# A nanobody against UPF0122 protein KHZ95_06145, mutant by mutant

The nanobody covered a mostly helical surface of its target, UPF0122 protein KHZ95_06145 from Eubacteriales. Leucines and tyrosines lay there beside a short loop, along with glutamine, glutamate and lysine side chains.

Target sequence: MDKIYHITLLLDFYGELLTEKQRSVMSSYYFDDYSLNEIAEEHSITRQAVQDMIKRTEKLLNQYEEKLMLVDKYLNRKNKVDMALNEIDALINEGNDKLLQVRSLVSGILD

Starting nanobody (VHH): QVQLQESGGGLVQPGGSLRLSCAASGTGKFSSVVGWYRQAPGKERELVASILRSGVTNYAESVEGRFTISRDNVKNTLYLQMNSLKPEDTAMYYCRDFGTDSWGQGTQVTVSS

Folding the sequences together gives this model.
């Protein structure tokens, strides 16, 4: 799995367990392509402190996931929905147009 | 399901100390991840500290070194020891069980001379 996608899921599920500074630093580093030096200047801390915060925050997120498994549960649910949609689409392609409404309901489960 | 009740808030002078408690009761126990949040007037609710069952903690920078979070897994009680209190610590403090997304009613902490 793509690391940026994995970090996105961890932050989506566990963001309320992080401080605003931890969230800001992670977003700047992973999503906005800021260098460690740029983040350090923005937050008035050393480059090493930024690097330590990133490493520590990643460890925290992984520890939350190890215990709560919210990302894993979501991905398993998403996989099952995707598999169901593939089978429904095959039946629709065979001409079973009554399944169009069923497809809409199934695709909405993840919303 | 877990029911949460905070206690220990009050009025205290700057530099003083308070100890907050949160009891978990009902049919459930605290989950693996629990914590304290606070909300000052006109501000968004923010994390103060969290603790895993293993003892791993995370603190807001503004309270680190002054506040200590702890949990008693046998008594199902979460604690927040608050030392060197400042006027900026004035807020409603909430206990939260993250695993069940349960919140307590809150306990008011007011730091003023």
């Amino acid at each position: 799995m793509d690391k940026i996608y994995h970090i996105t899921l961890l932050l989506d599920f566990y963001g309320e367990l992080l401080t605003e500074k931890q969230r800001s630093v992670m977003s700047s580093y992973y999503f906005d392509d800021y260098s460690l030096n740029e983040i350090a200047e923005e937050h008035s801390i050393t480059r090493q402190a930024v690097q330590d915060m990133i490493k520590r925050t990643e460890k925290l997120l992984n520890q939350y996931e190890e215990k709560l498994m919210l990302v894993d549960k979501y991905l398993n649910r998403k996989n099952k929905v995707d598999m169901a949609l593939n089978e429904i689409d095959a039946l629709i392609n065979e001409g079973n147009d009554k399944l169009l409404q069923v497809r809409s309901l199934v695709s909405g489960i993840l919303d | 399901q877990v029911q949460l009740q905070e206690s220990g808030g009050g009025l205290v002078q700057p530099g003083g100390s308070l100890r907050l408690s949160c009891a978990a009761s009902g049919t459930g126990k605290f989950s693996s991840v629990v914590g304290w949040y606070r909300q000052a007037p006109g501000k968004e609710r923010e994390l103060v500290a969290s603790i895993l069952r293993s003892g791993v903690t995370n603190y807001a920078e503004s309270v680190e070194g002054r506040f200590t979070i702890s949990r008693d897994n046998v008594k199902n009680t979460l604690y927040l020891q608050m030392n060197s209190l400042k006027p900026e610590d004035t807020a409603m403090y909430y206990c939260r069980d993250f695993g069940t997304d349960s919140w307590g009613q809150g306990t008011q902490v007011t730091v003023s001379s």

All structures and binding outcomes here were computed predictions, not measurements. Numbering is sequential along each chain and follows no antibody scheme. Each mutant was built on the running best, initially the starting design, and compared with it.

## 1. S32Y+V33W

Where S32Y+V33W was made, this binder's predicted affinity slipped. In CDR1, S32 had rested against target K67, and V33 against target L17, Y64 and L68. The mutant docked differently: Y32 hydrogen-bonded to target H6 and N62 and made a backbone hydrogen bond with E66, while W33 met target K3 and H6. The two large rings may not have fitted the original arrangement together.

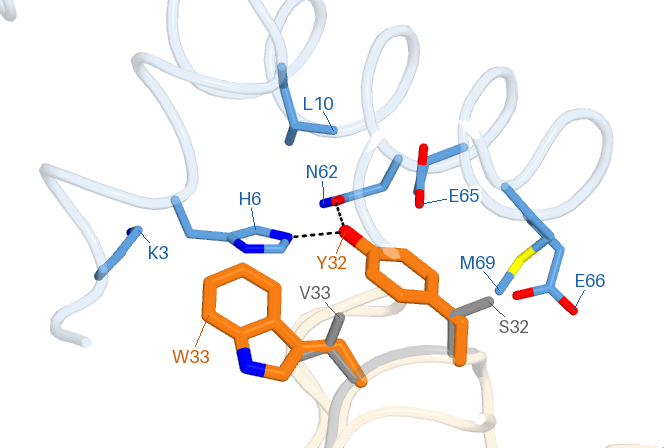
S32Y+V33W near target K3, H6, L10, N62, E65, E66 and M69, with the old binder overlaid on the new pose (old side chains gray, new orange, target residues blue). The close-ups each come from a single predicted structure, whose polar contacts are dashed; some don't hold up in repeat predictions, and the text doesn't count them.

## 2. L52V

The L52V variant showed reduced binding to the target in the prediction. In CDR2, L52 had lain against target Q63 and Y64, whereas valine touched Y64 and L68. Contacts appeared elsewhere, but binder V33 lost target Y64 and L68, and binder S32 lost target K67. Shortening the side chain seemed to rearrange the packing at CDR1's expense.

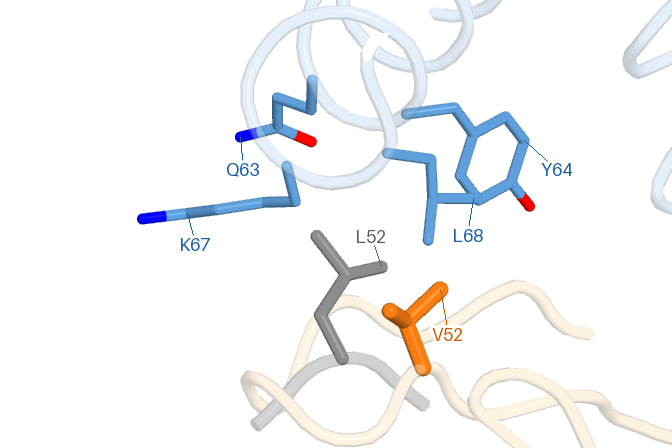
L52V with target Q63, Y64, K67 and L68.

## 3. N58D

In this binder, N58D sharply reduced predicted binding. In CDR2, N58 had hydrogen-bonded to target Q22 and the backbone of L17 while touching L60. No reliable pose emerged for the mutant. Aspartate has nearly asparagine's shape but trades a hydrogen-bond donor for a negative charge, probably a poor exchange so close to the target's backbone.

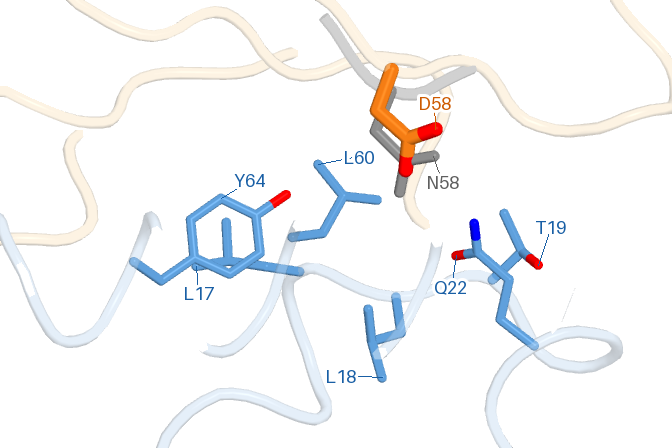
N58D overlaid on the earlier pose, with target L17, L18, T19, Q22, L60 and Y64.

## 4. F98T+G99D

Carrying F98T+G99D, the modelled complex appeared far less stable than the running best. In CDR3, F98 had nestled against target Y14, L17 and L68, while G99 only grazed L68. The mutant could not be placed with confidence. Losing the ring, adding a charge near a leucine or giving up glycine's flexibility could each have contributed.

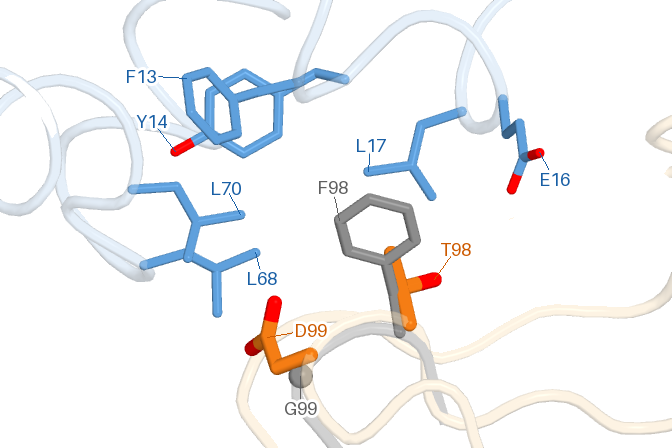
F98T+G99D overlaid on the earlier pose, with target F13, Y14, E16, L17, L68 and L70.

## 5. V33T+N58S

The prediction was that V33T+N58S greatly weakened binding, and the pose was uncertain. Threonine put a hydroxyl where binder V33 had met target L17, Y64 and L68. Serine may have been too short to reproduce the hydrogen bonds of binder N58. The two effects could not be separated.

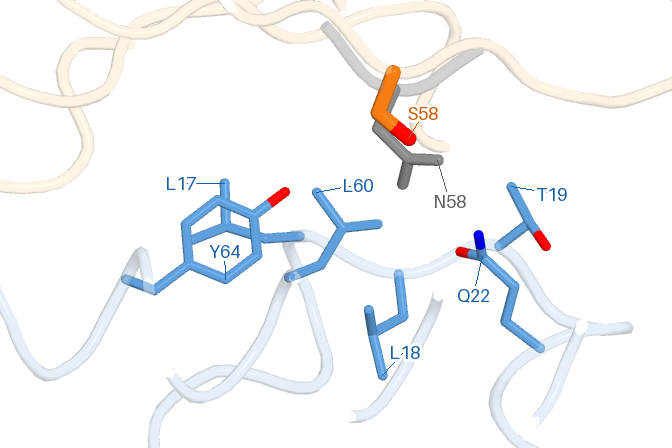
N58S overlaid on the earlier pose, with target L17, L18, T19, Q22, L60 and Y64.

## 6. F98W

In mutant F98W, computed target binding was diminished. Tryptophan kept phenylalanine's contacts with target Y14, L17 and L68 and also reached L70, but binder S32 parted from target K67. The larger ring may have nudged CDR1 aside, so touching more of the target at one position did not mean a better fit overall.

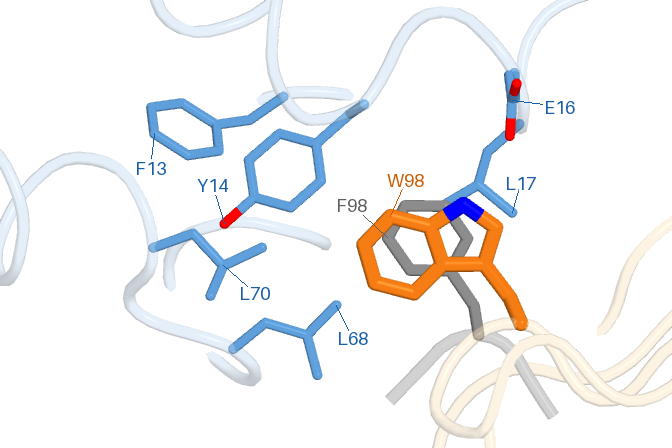
F98W with target F13, Y14, E16, L17, L68 and L70.

## 7. L52A

Where L52A was made, predicted affinity fell steeply. Binder L52 had covered target Q63 and Y64, and with alanine no dependable pose was found. A lone methyl group probably left that surface poorly filled, consistent with the smaller setback from valine.

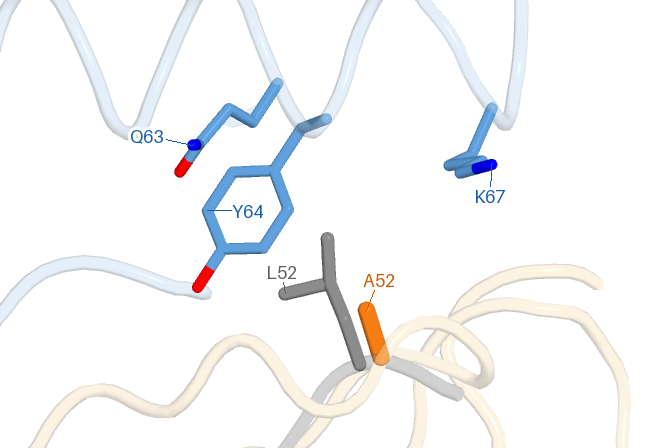
L52A with target Q63, Y64 and K67.

## 8. V56Y

The V56Y variant showed greatly reduced binding in the model. In CDR2, V56 had leaned on target Q63. Tyrosine may have been too bulky for that space, although the mutant's placement was too uncertain to identify a clash.

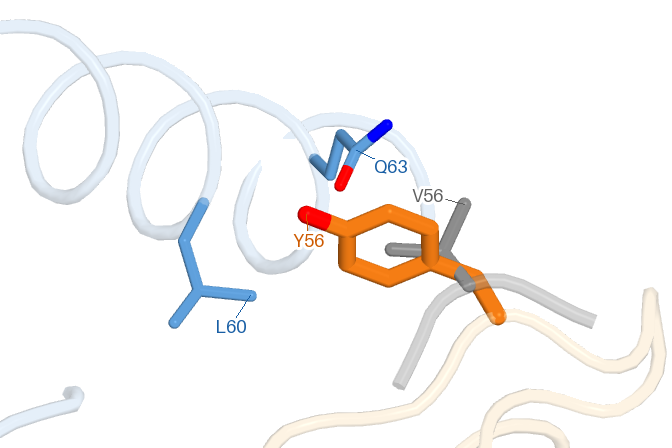
V56Y with target L60 and Q63.

## 9. N58I+G99S

In this binder, N58I+G99S severely reduced expected binding and left no trustworthy pose. Isoleucine's side chain could not replace the hydrogen bonds from binder N58 to target Q22 and the L17 backbone. That was a plausible cause, but serine at binder position 99, where glycine had just brushed target L68, may also have mattered. The starting design remained the running best.

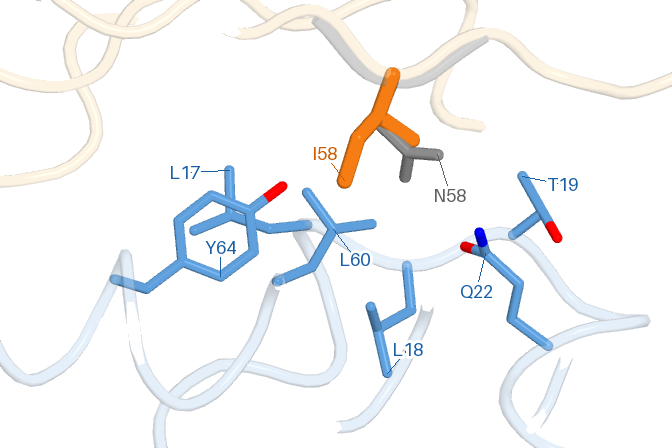
N58I overlaid on the earlier pose, with target L17, L18, T19, Q22, L60 and Y64.

## 10. V33M

Carrying V33M, the modelled complex appeared more stable than the running best, and the mutation was kept. Methionine retained target L17 and L68 but left Y64. Binder S50 gained packing against target L17 and a hydrogen bond to its backbone, and binder L47 traded target L17 for T19. Meanwhile, binder S32 lost target K67, and binder Y37 lost its hydrogen bond to the target E16 backbone. The long, flexible methionine perhaps let the nanobody settle more snugly around target L17.

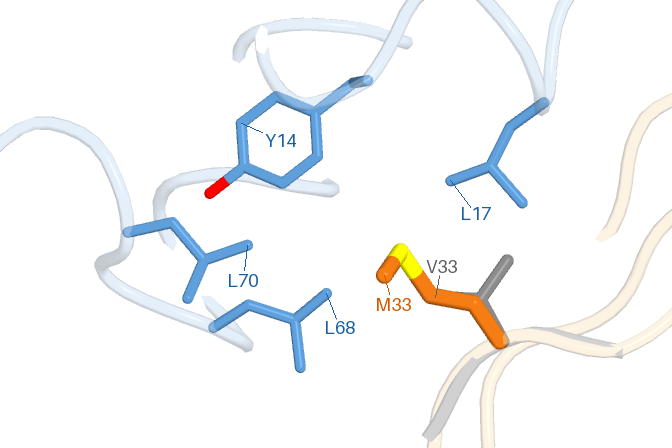
V33M with target Y14, L17, L68 and L70, the old binder overlaid on the new pose.

## 11. L52I

The prediction was that L52I strengthened binding, and it joined V33M in the running best. Leucine had by now been touching target Y64 and L68; isoleucine kept both and added L17 and K67. The two side chains are equal in size but branch at different carbons, so the gain probably came from a closer match in shape.

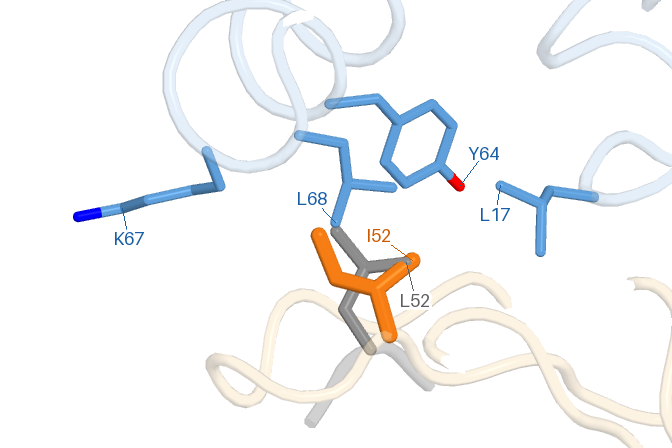
L52I with target L17, Y64, K67 and L68.

## 12. M33V+F98Y

In mutant M33V+F98Y, predicted target binding was greatly diminished. Binder M33 had by then spanned target Y14, L17 and L68, but valine reached only L17. Binder S50 and I52 also stopped packing against that leucine. Binder Y98 touched target E16 and L17, as F98 did in the running best. The lost packing fitted the earlier preference for methionine, though tyrosine's hydroxyl may have carried its own cost.

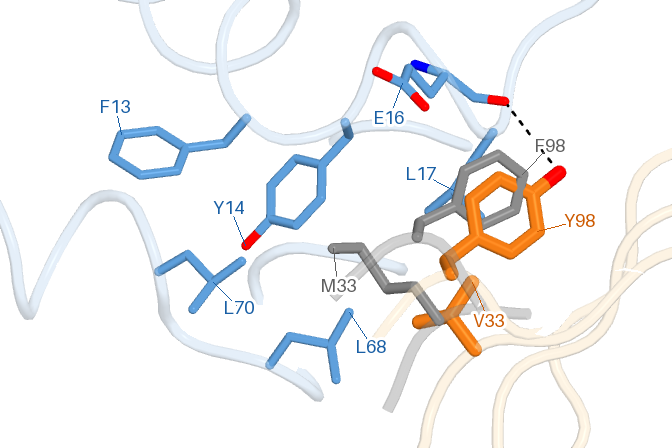
M33V+F98Y with target F13, Y14, E16, L17, L68 and L70.

## 13. I52T

Where I52T was made, computed affinity dropped sharply. Isoleucine had fitted among target L17, Y64, K67 and L68, whereas the mutant had no convincing pose. Threonine branches at the same carbon but is smaller and polar, which likely suited this largely nonpolar patch poorly.

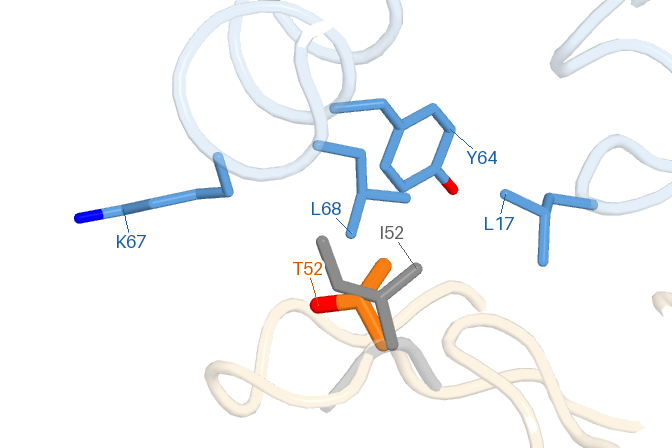
I52T overlaid on the earlier pose, with target L17, Y64, K67 and L68.

## 14. M33F

The M33F variant showed essentially unchanged predicted binding, so methionine stayed. Phenylalanine preserved the contacts with target Y14, L17 and L68 and added E16, but the salt bridge from binder R96 to that glutamate disappeared. The extra packing and the lost charge pair may have roughly cancelled.

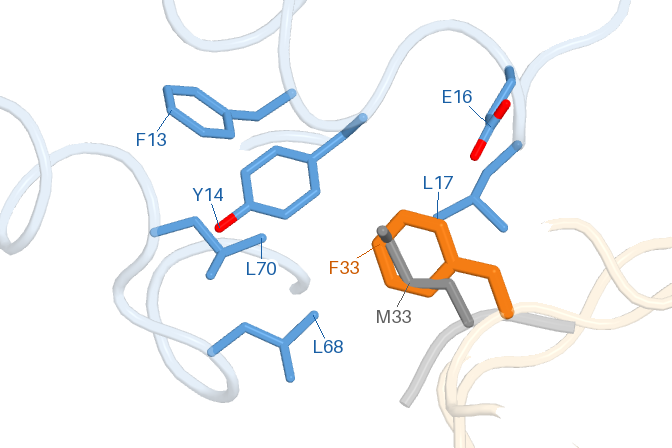
M33F with target F13, Y14, E16, L17, L68 and L70.

## 15. F30L+S32D

In this binder, F30L+S32D boosted predicted binding, and both CDR1 mutations were carried forward. Neither phenylalanine nor leucine at position 30 touched the target consistently, and D32 lay against target L68 just as S32 had. The contacts did not explain the gain, and neither mutation was tested alone.

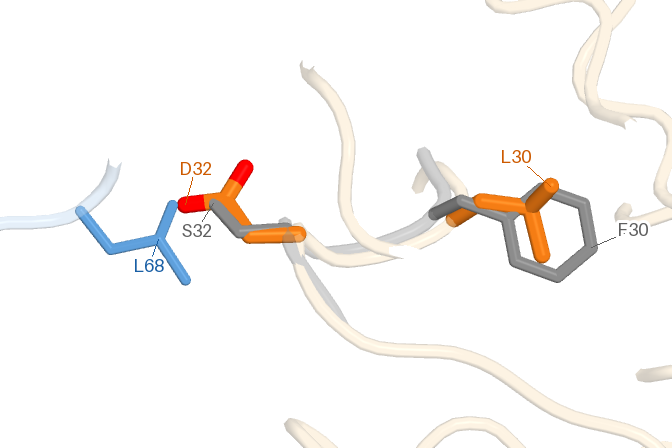
F30L+S32D with target L68.

## 16. F98K

Carrying F98K, the modelled complex appeared much less stable than the running best. Binder F98 had rested on target E16 and L17, and the mutant could not be positioned reliably. Lysine might seem a natural partner for target E16, but binder R96 already paired with it. A second positive charge probably could not compensate for the ring's lost packing.

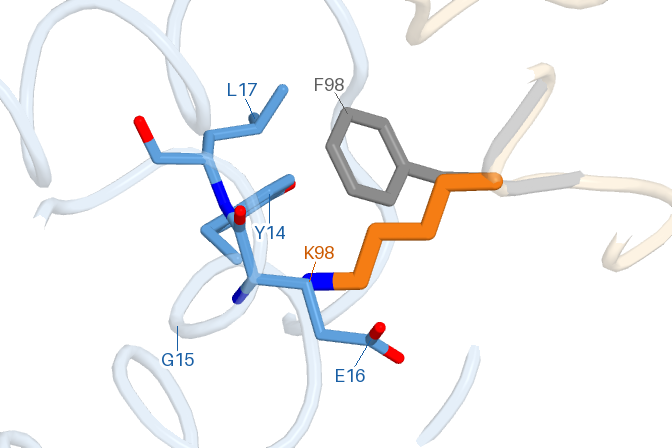
F98K overlaid on the earlier pose, with target Y14, G15, E16 and L17.

## What this target wants from a binder

The best design overall was F30L+S32D+V33M+L52I, with a confidently modelled interface and far better predicted binding than the start.

Final nanobody: QVQLQESGGGLVQPGGSLRLSCAASGTGKLSDMVGWYRQAPGKERELVASIIRSGVTNYAESVEGRFTISRDNVKNTLYLQMNSLKPEDTAMYYCRDFGTDSWGQGTQVTVSS

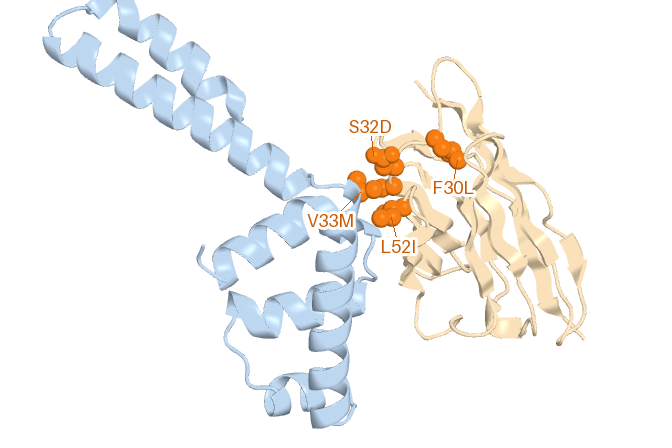
The whole final complex, with the target pale blue, the binder pale orange and the side chains that differ from the start as orange spheres.

The predictions favored well-fitted nonpolar side chains around target L17, Y64 and L68. On the binder, that meant methionine or phenylalanine at 33, isoleucine at 52 and phenylalanine at 98. They also favored keeping binder N58, with its hydrogen bonds to target Q22 and the L17 backbone, and adding L30 and D32 as a pair. The best model included a hydrogen bond from binder S50 to the target L17 backbone, and salt bridges from binder E61 to target K21 and binder R96 to target E16, though those positions were never mutated.

The predictions disfavored smaller or polar residues at binder position 52, tyrosine at 56, tryptophan or lysine at 98, and large rings at 32 and 33 together. Every mutant that replaced binder N58 was predicted to bind far more weakly, even with the similarly shaped aspartate.